Mutating a minibinder against proteinase inhibitor I13

The starting design was an 82-residue minibinder set against the strands and loops of proteinase inhibitor I13 from Pentapetalae.

Target sequence: MLRTYEYVGKSSWPELVGVAGDSAVATIEKENPSVDAAIIKPGDSYLTAIFCDRVLVFVDSNGIVESVPTVG

Starting binder sequence: SELSFEELLELFKIYAEKNKVKMTRREARRILRFLYNKGIVRTEEDAERLAEAIREANRGEAILFIKLDENGEITRFYIVRQ

Predicted complex (target, then binder):
Amino acid sequence: MLRTYEYVGKSSWPELVGVAGDSAVATIEKENPSVDAAIIKPGDSYLTAIFCDRVLVFVDSNGIVESVPTVG
Amino acid sequence: SELSFEELLELFKIYAEKNKVKMTRREARRILRFLYNKGIVRTEEDAERLAEAIREANRGEAILFIKLDENGEITRFYIVRQ
Repeated sequence: MLRTYEYVGKSSWPELVGVAGDSAVATIEKENPSVDAAIIKPGDSYLTAIFCDRVLVFVDSNGIVESVPTVG
Repeated sequence: SELSFEELLELFKIYAEKNKVKMTRREARRILRFLYNKGIVRTEEDAERLAEAIREANRGEAILFIKLDENGEITRFYIVRQ
């Protein structure tokens, strides 16, 4: 697990829970240009390794962010 | 036919989406660059099989091992089918 000082910029977006996933991605990438984000829907596969420039945005079946997006 | 790295990356992204394997742009590029440089992924078929193998691993049908260095760069990447 990477330590938080190895992340560049903002690393957590608790305020985005309940926001539409596309809007959350746009906000994340605007607020931290050093990361990019991907939306994870129920049943999607993703790599389980931790990356310091990735934010996975977990959404419910309606596309609404259901957990705090964090760098990792 | 010979594919450039960039052509292969676009195909990999397409096959990943088709297999419901979600990755960021940087993540996809990083993975493919490593496997391309090792000669493991060079054809469209290789890109398709990589996307399928990642899906299989995430579903518990194979084991995916990824090792990163302290800078977040990939140093090992392999999938073991069961």

The binder's loop from K20 to T24 ran along the target between D36 and S45. In helix 2, binder R26 hydrogen-bonded to the target backbone, while E27 and R30 formed salt bridges with target R54 and D53, respectively. Binder M23, I31 and I66 gathered around target L47, and binder L68 rested on target F51. All structures and binding effects were computed with a model, not measured.

Each mutant was compared with the reference, the best design up to that point. Below, residues belong to the binder unless assigned to the target.

1. R26K replaced the helix 2 arginine that hydrogen-bonded to the backbone of target P33 and S34 and lay against target D36. In this mutant, the predicted hold on the target was far weaker, and the starting design remained the reference. No reliable binding pose emerged. Lysine keeps the charge but offers fewer hydrogen-bond donors, and this particular design may have depended on them.

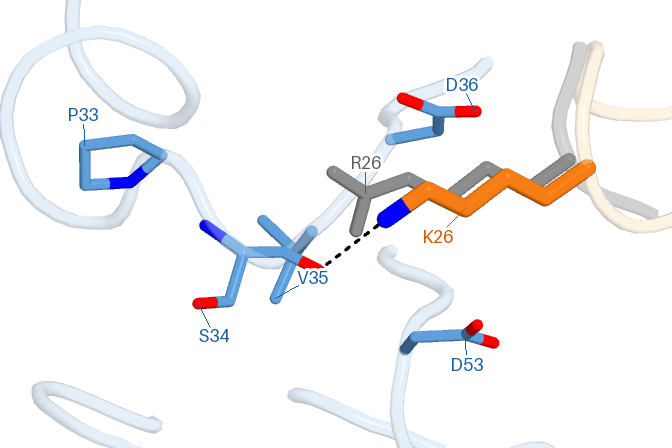
R26K is shown with the old side chain in gray, the new one in orange, and target P33, S34, V35, D36 and D53 in blue. In every panel, a dashed line is a polar contact in that particular model; a bond that most other predictions lack is treated as absent in the text.

2. E52Q/L64Q/F65H changed L64 in strand 1, which grazed target L47, and two residues without steady target contacts. With these mutations, predicted engagement was enhanced, and the mutant became the reference. Q64 lay against target L47 and hydrogen-bonded to the backbone of target Y46 and T48 and to the T48 side chain. Q52 and H65 made no steady contact. Elsewhere, F77 met target L47, while K22 and N58 lost hydrogen bonds to target I39 and S45, respectively. An amide satisfying the loop's polar groups plausibly helped, although the three mutations were not separated.

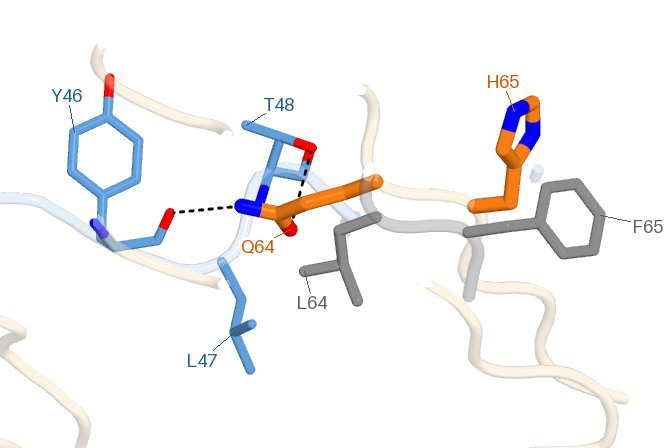
L64Q and F65H are shown with target Y46, L47 and T48.

3. K20Q/V21H/Q64M altered that glutamine along with K20, which shared a backbone hydrogen bond with target S45, and V21, which only brushed the same serine. Placed in the reference, these mutations shifted predicted binding very unfavorably and were dropped. The binder could not be placed with confidence. Methionine cannot reproduce the amide's hydrogen bonds, but the two loop mutations may also have contributed.

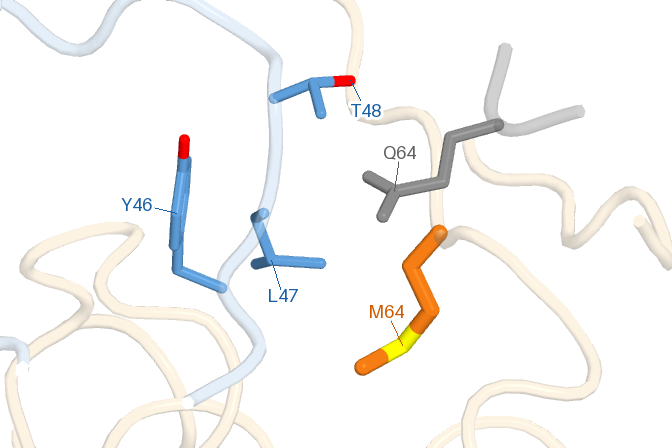
Q64M is laid onto the earlier design's pose, beside target Y46, L47 and T48.

4. K22L replaced a loop lysine that lay against target I40, formed a salt bridge with target D44 and shared a backbone hydrogen bond with target S45. It also sat near the like charge of target K41. The modelled grip was greatly loosened, so K22 stayed. No dependable pose was found, which suggested that pairing with the aspartate mattered more than any repulsion from the nearby lysine.

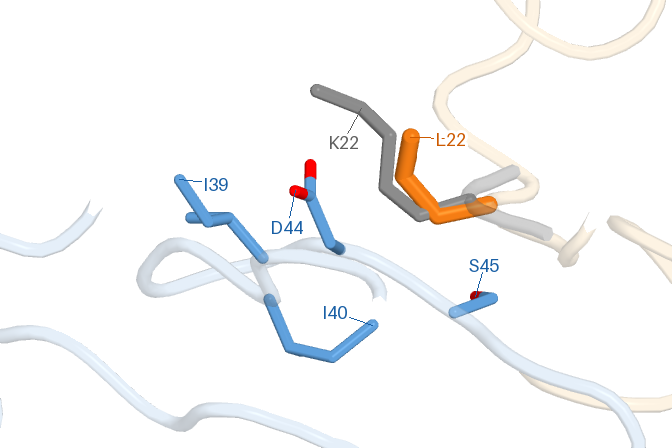
K22L is shown with target I39, I40, D44 and S45.

5. Q64N shortened the amide side chain that bonded to target Y46 and T48. The predicted consequence for complex formation was little or no difference, and Q64 was retained. N64 only skimmed target L47 and T48, while N58 regained its hydrogen bond to target S45. That bond may have compensated, or the glutamine's bonds may have been worth less than they appeared.

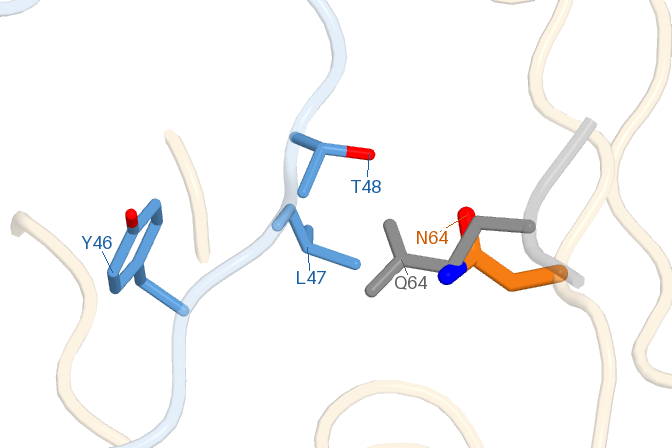
Q64N is shown with target Y46, L47 and T48.

6. E48R reversed the charge of a helix 3 residue that had no steady contact with the target. In this mutant, the computed hold was essentially unchanged, and the reference stood. The arginine found no partner on the target either, probably explaining why the position accepted either charge.

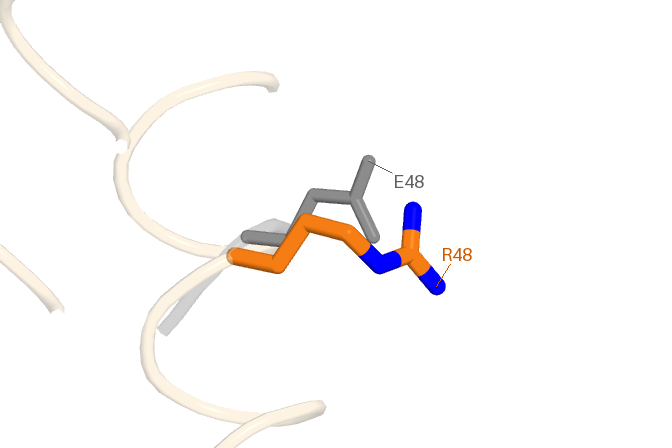
E48R is shown with no target residue close enough to be drawn.

7. D69F put an aromatic ring in place of a loop aspartate that lightly touched target Y5. Once the binder took it on, predicted engagement was impaired, and D69 was kept. F69 made no lasting contact, the pose shifted, and Q64 lost its packing against target L47 and its hydrogen bonds to target T48. The cost therefore seemed indirect, arising from how the whole binder sat.

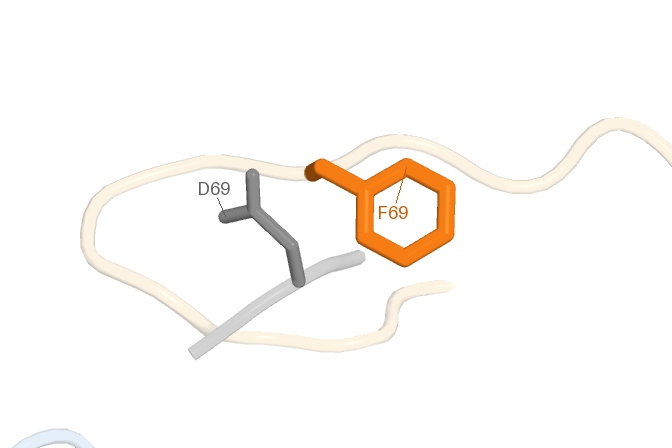
D69F is shown with the old binder laid onto the new pose and no target residue near enough to be drawn.

8. K20D/I54K/I66R changed the backbone partner of target S45 and two isoleucines: I54 touched target L47, and I66 touched target L47 and A49. Introduced into the reference, the set shifted predicted binding sharply for the worse and was discarded. No credible pose remained. Burying charges beside a leucine was probably costly, though the charge reversal at position 20 could have shared the blame.

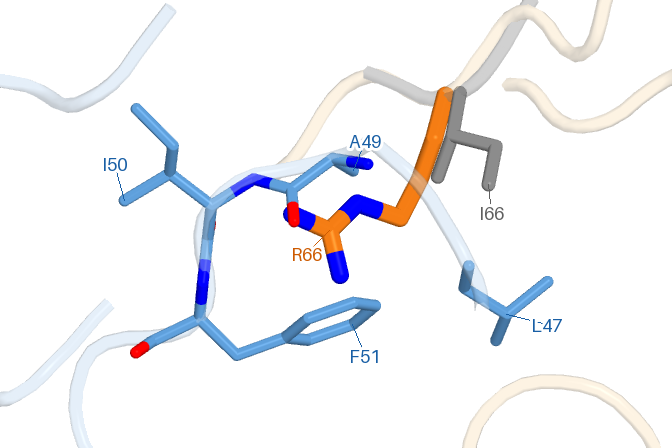
I66R is laid onto the earlier design's pose, beside target L47, A49, I50 and F51.

9. I31V trimmed one carbon from a helix 2 residue that rested against target L47. The modelled grip was thereby tightened, and this mutant became the reference. V31 itself scarcely reached that leucine, but M23 now packed against it, and K22 recovered its hydrogen bond to the backbone of target I39. The smaller side chain may have let the neighboring binder loop settle more closely.

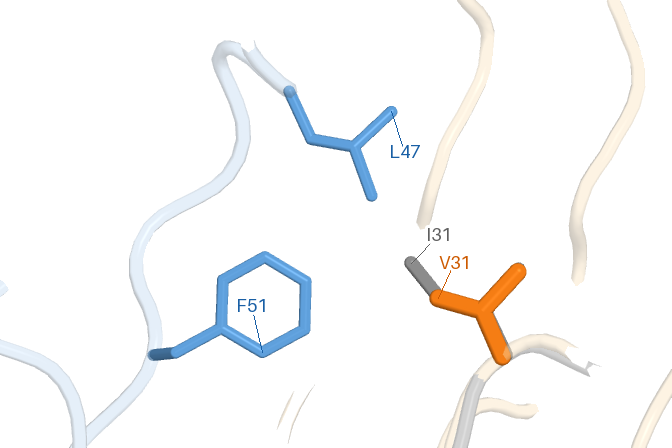
I31V is shown with target L47 and F51.

10. R26L removed the arginine that bonded to the backbone of target P33 and S34 and lay along target S34, V35 and D36. The computed consequence for complex formation was a loss, so R26 stayed. L26 kept its backbone bond to target D36 and touched target D36 and D53. T24 and R25 lost their hydrogen bonds to target D36, although R25 gained a salt bridge there. A nonpolar side chain probably suited this acidic patch poorly.

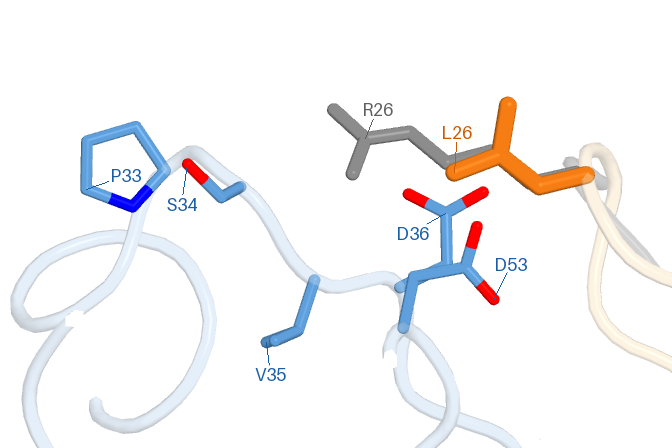
R26L is shown with target P33, S34, V35, D36 and D53.

11. A28M enlarged a helix 2 residue that made no steady target contact. In this mutant, the predicted hold was stronger, and M28 was carried forward. The methionine made no steady contact either, so the interface did not explain the gain. Better packing within the binder was one possibility.

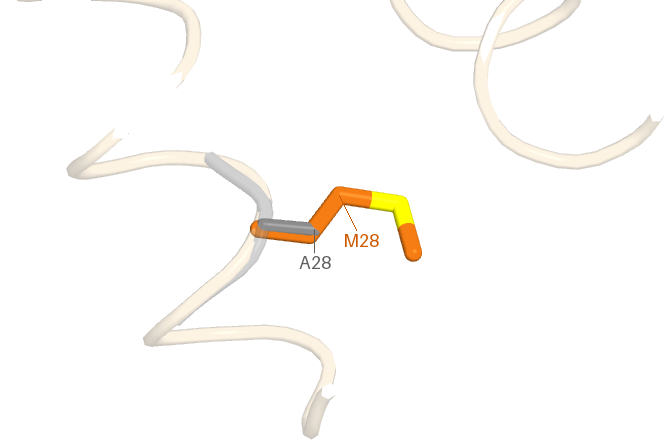
A28M is shown with no target residue within drawing range.

12. D46E lengthened an acidic side chain in helix 3 that had no regular partner on the target. With this mutation, engagement was predicted to improve, and E46 joined the reference. No new contact accounted for the result. Glutamate generally favors helices more than aspartate does, so it may have steadied the binder's fold.

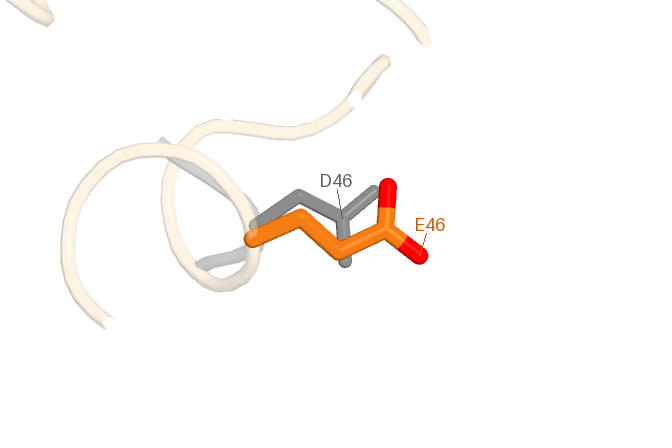
D46E is shown with no target residue near enough to appear.

13. E70D shortened a loop residue that lacked any steady target contact. Placed in the reference, it left predicted binding about where it was and was not adopted. D70 lay against target R3 and made a backbone hydrogen bond with it, while N58 bonded to target S45. Contacts near the target's N terminus may have been too peripheral to add much.

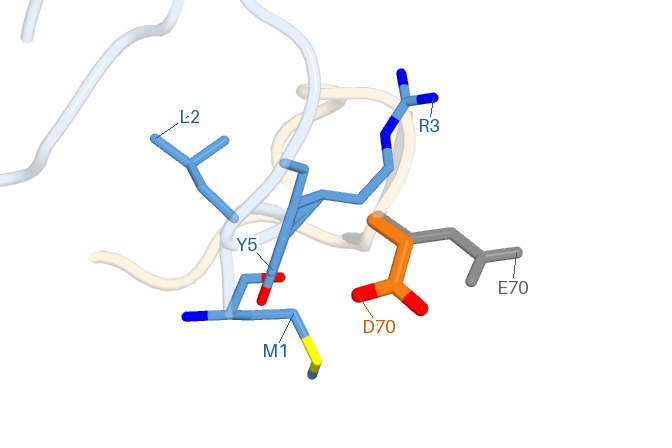
E70D is shown with target M1, L2, R3 and Y5.

14. R26K was now made in the current reference, where the arginine still bonded to the backbone of target P33 and S34. The modelled grip was kept much as it was, and R26 remained. K26 lost those bonds but lay against target V35, D36 and D53, keeping its backbone bond to D36. V31 reached target F51, N58 bonded to target S45, and E27 lost contact with target L47. The same mutation had been very damaging in the starting design, so the intervening mutations had apparently made the interface less dependent on arginine.

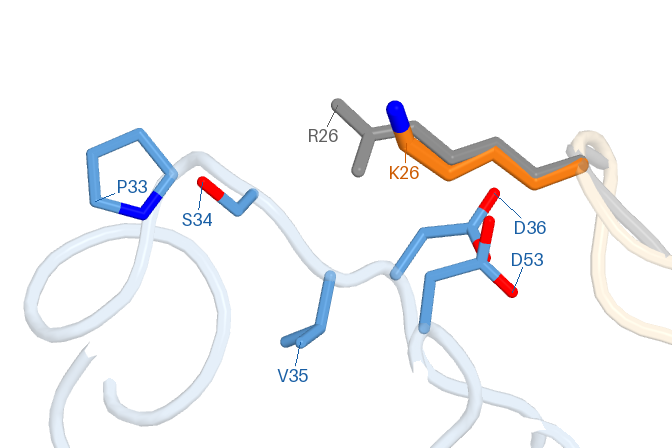
R26K is shown with target P33, S34, V35, D36 and D53.

15. R26E/I54A/L68F changed the same arginine together with I54 and L68, which rested on target L47 and F51, respectively. The predicted consequence for complex formation was a large loss, and the reference stood. No trustworthy pose was obtained. Repulsion from target D36 and D53, reduced cover for the leucine and crowding at the phenylalanine were all possible causes, and none was isolated.

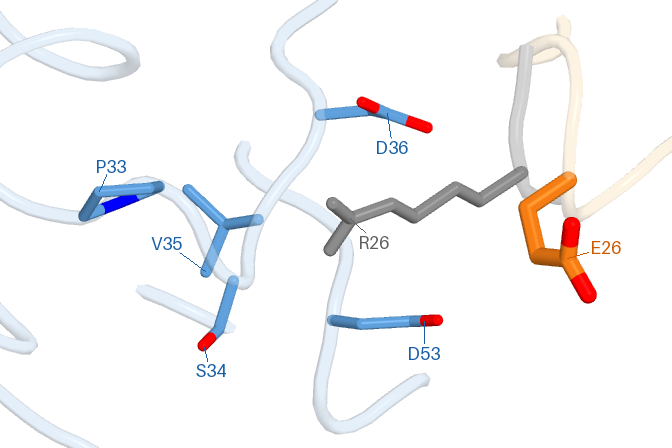
R26E is shown with target P33, S34, V35, D36 and D53.

16. K20Y/R26L/E27Y replaced K20 beside target S45, R26 beside target D36, and E27, which touched target L47 and F51 and formed a salt bridge with target R54. In this mutant, the predicted hold was far weaker, and the mutations were rejected. The binder had no well-defined placement. R26L alone had been harmful in an earlier reference, and losing the salt bridge or accommodating two tyrosines may have added to the damage.

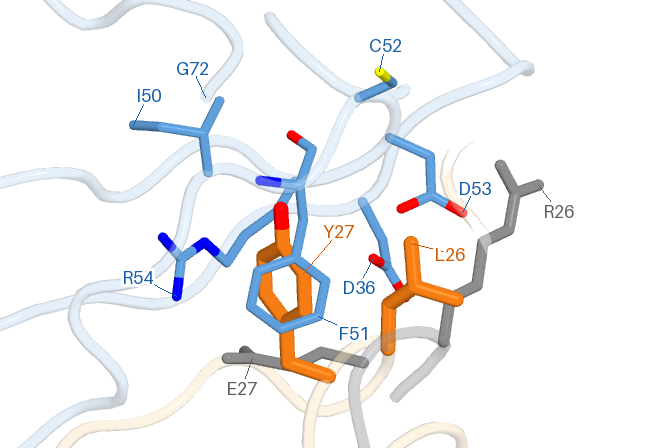
R26L and E27Y are laid onto the earlier design's pose, with target residues including D36, F51, D53 and R54.

The best design overall was mutant 12, which carried A28M/I31V/D46E/E52Q/L64Q/F65H. It was predicted to bind far better than the starting design, and its interface was modelled with confidence.

Final binder sequence: SELSFEELLELFKIYAEKNKVKMTRREMRRVLRFLYNKGIVRTEEEAERLAQAIREANRGEAIQHIKLDENGEITRFYIVRQ

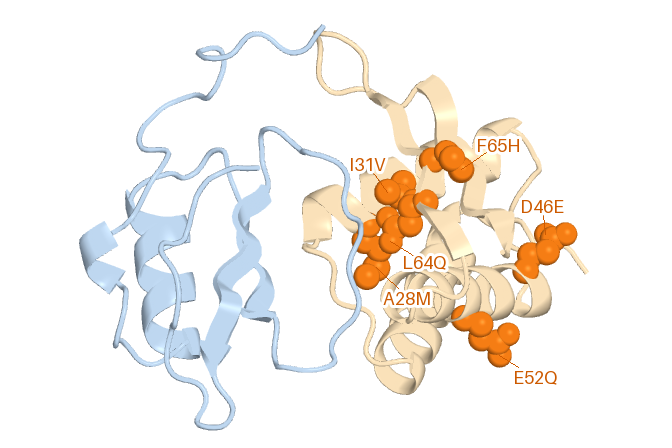
The final complex is shown with the target in pale blue, the binder in pale orange, and the side chains that differ from the start as orange spheres.

The predictions favored a largely nonpolar surround for target L47 and F51, supplied by binder M23, I54, I66, F77 and L68, with valine preferred over isoleucine at position 31. At position 64, beside the target's Y46 to T48 loop, the amides glutamine and asparagine served about equally. Away from the interface, M28 and E46 were favored for reasons the contacts did not reveal.

Around that center, the predictions favored complementary charges: K22 near target D44, E27 against target R54, and a positive residue at position 26 beside target D36, with arginine more dependable than lysine. T24, R30 and N58 also made polar contacts, but were never varied. The changes to avoid were leucine at position 22 or 26 and phenylalanine at position 69. Charges beside target L47, an acid at position 26 and the loss of E27 also looked unfavorable, although that evidence came only from combined mutations.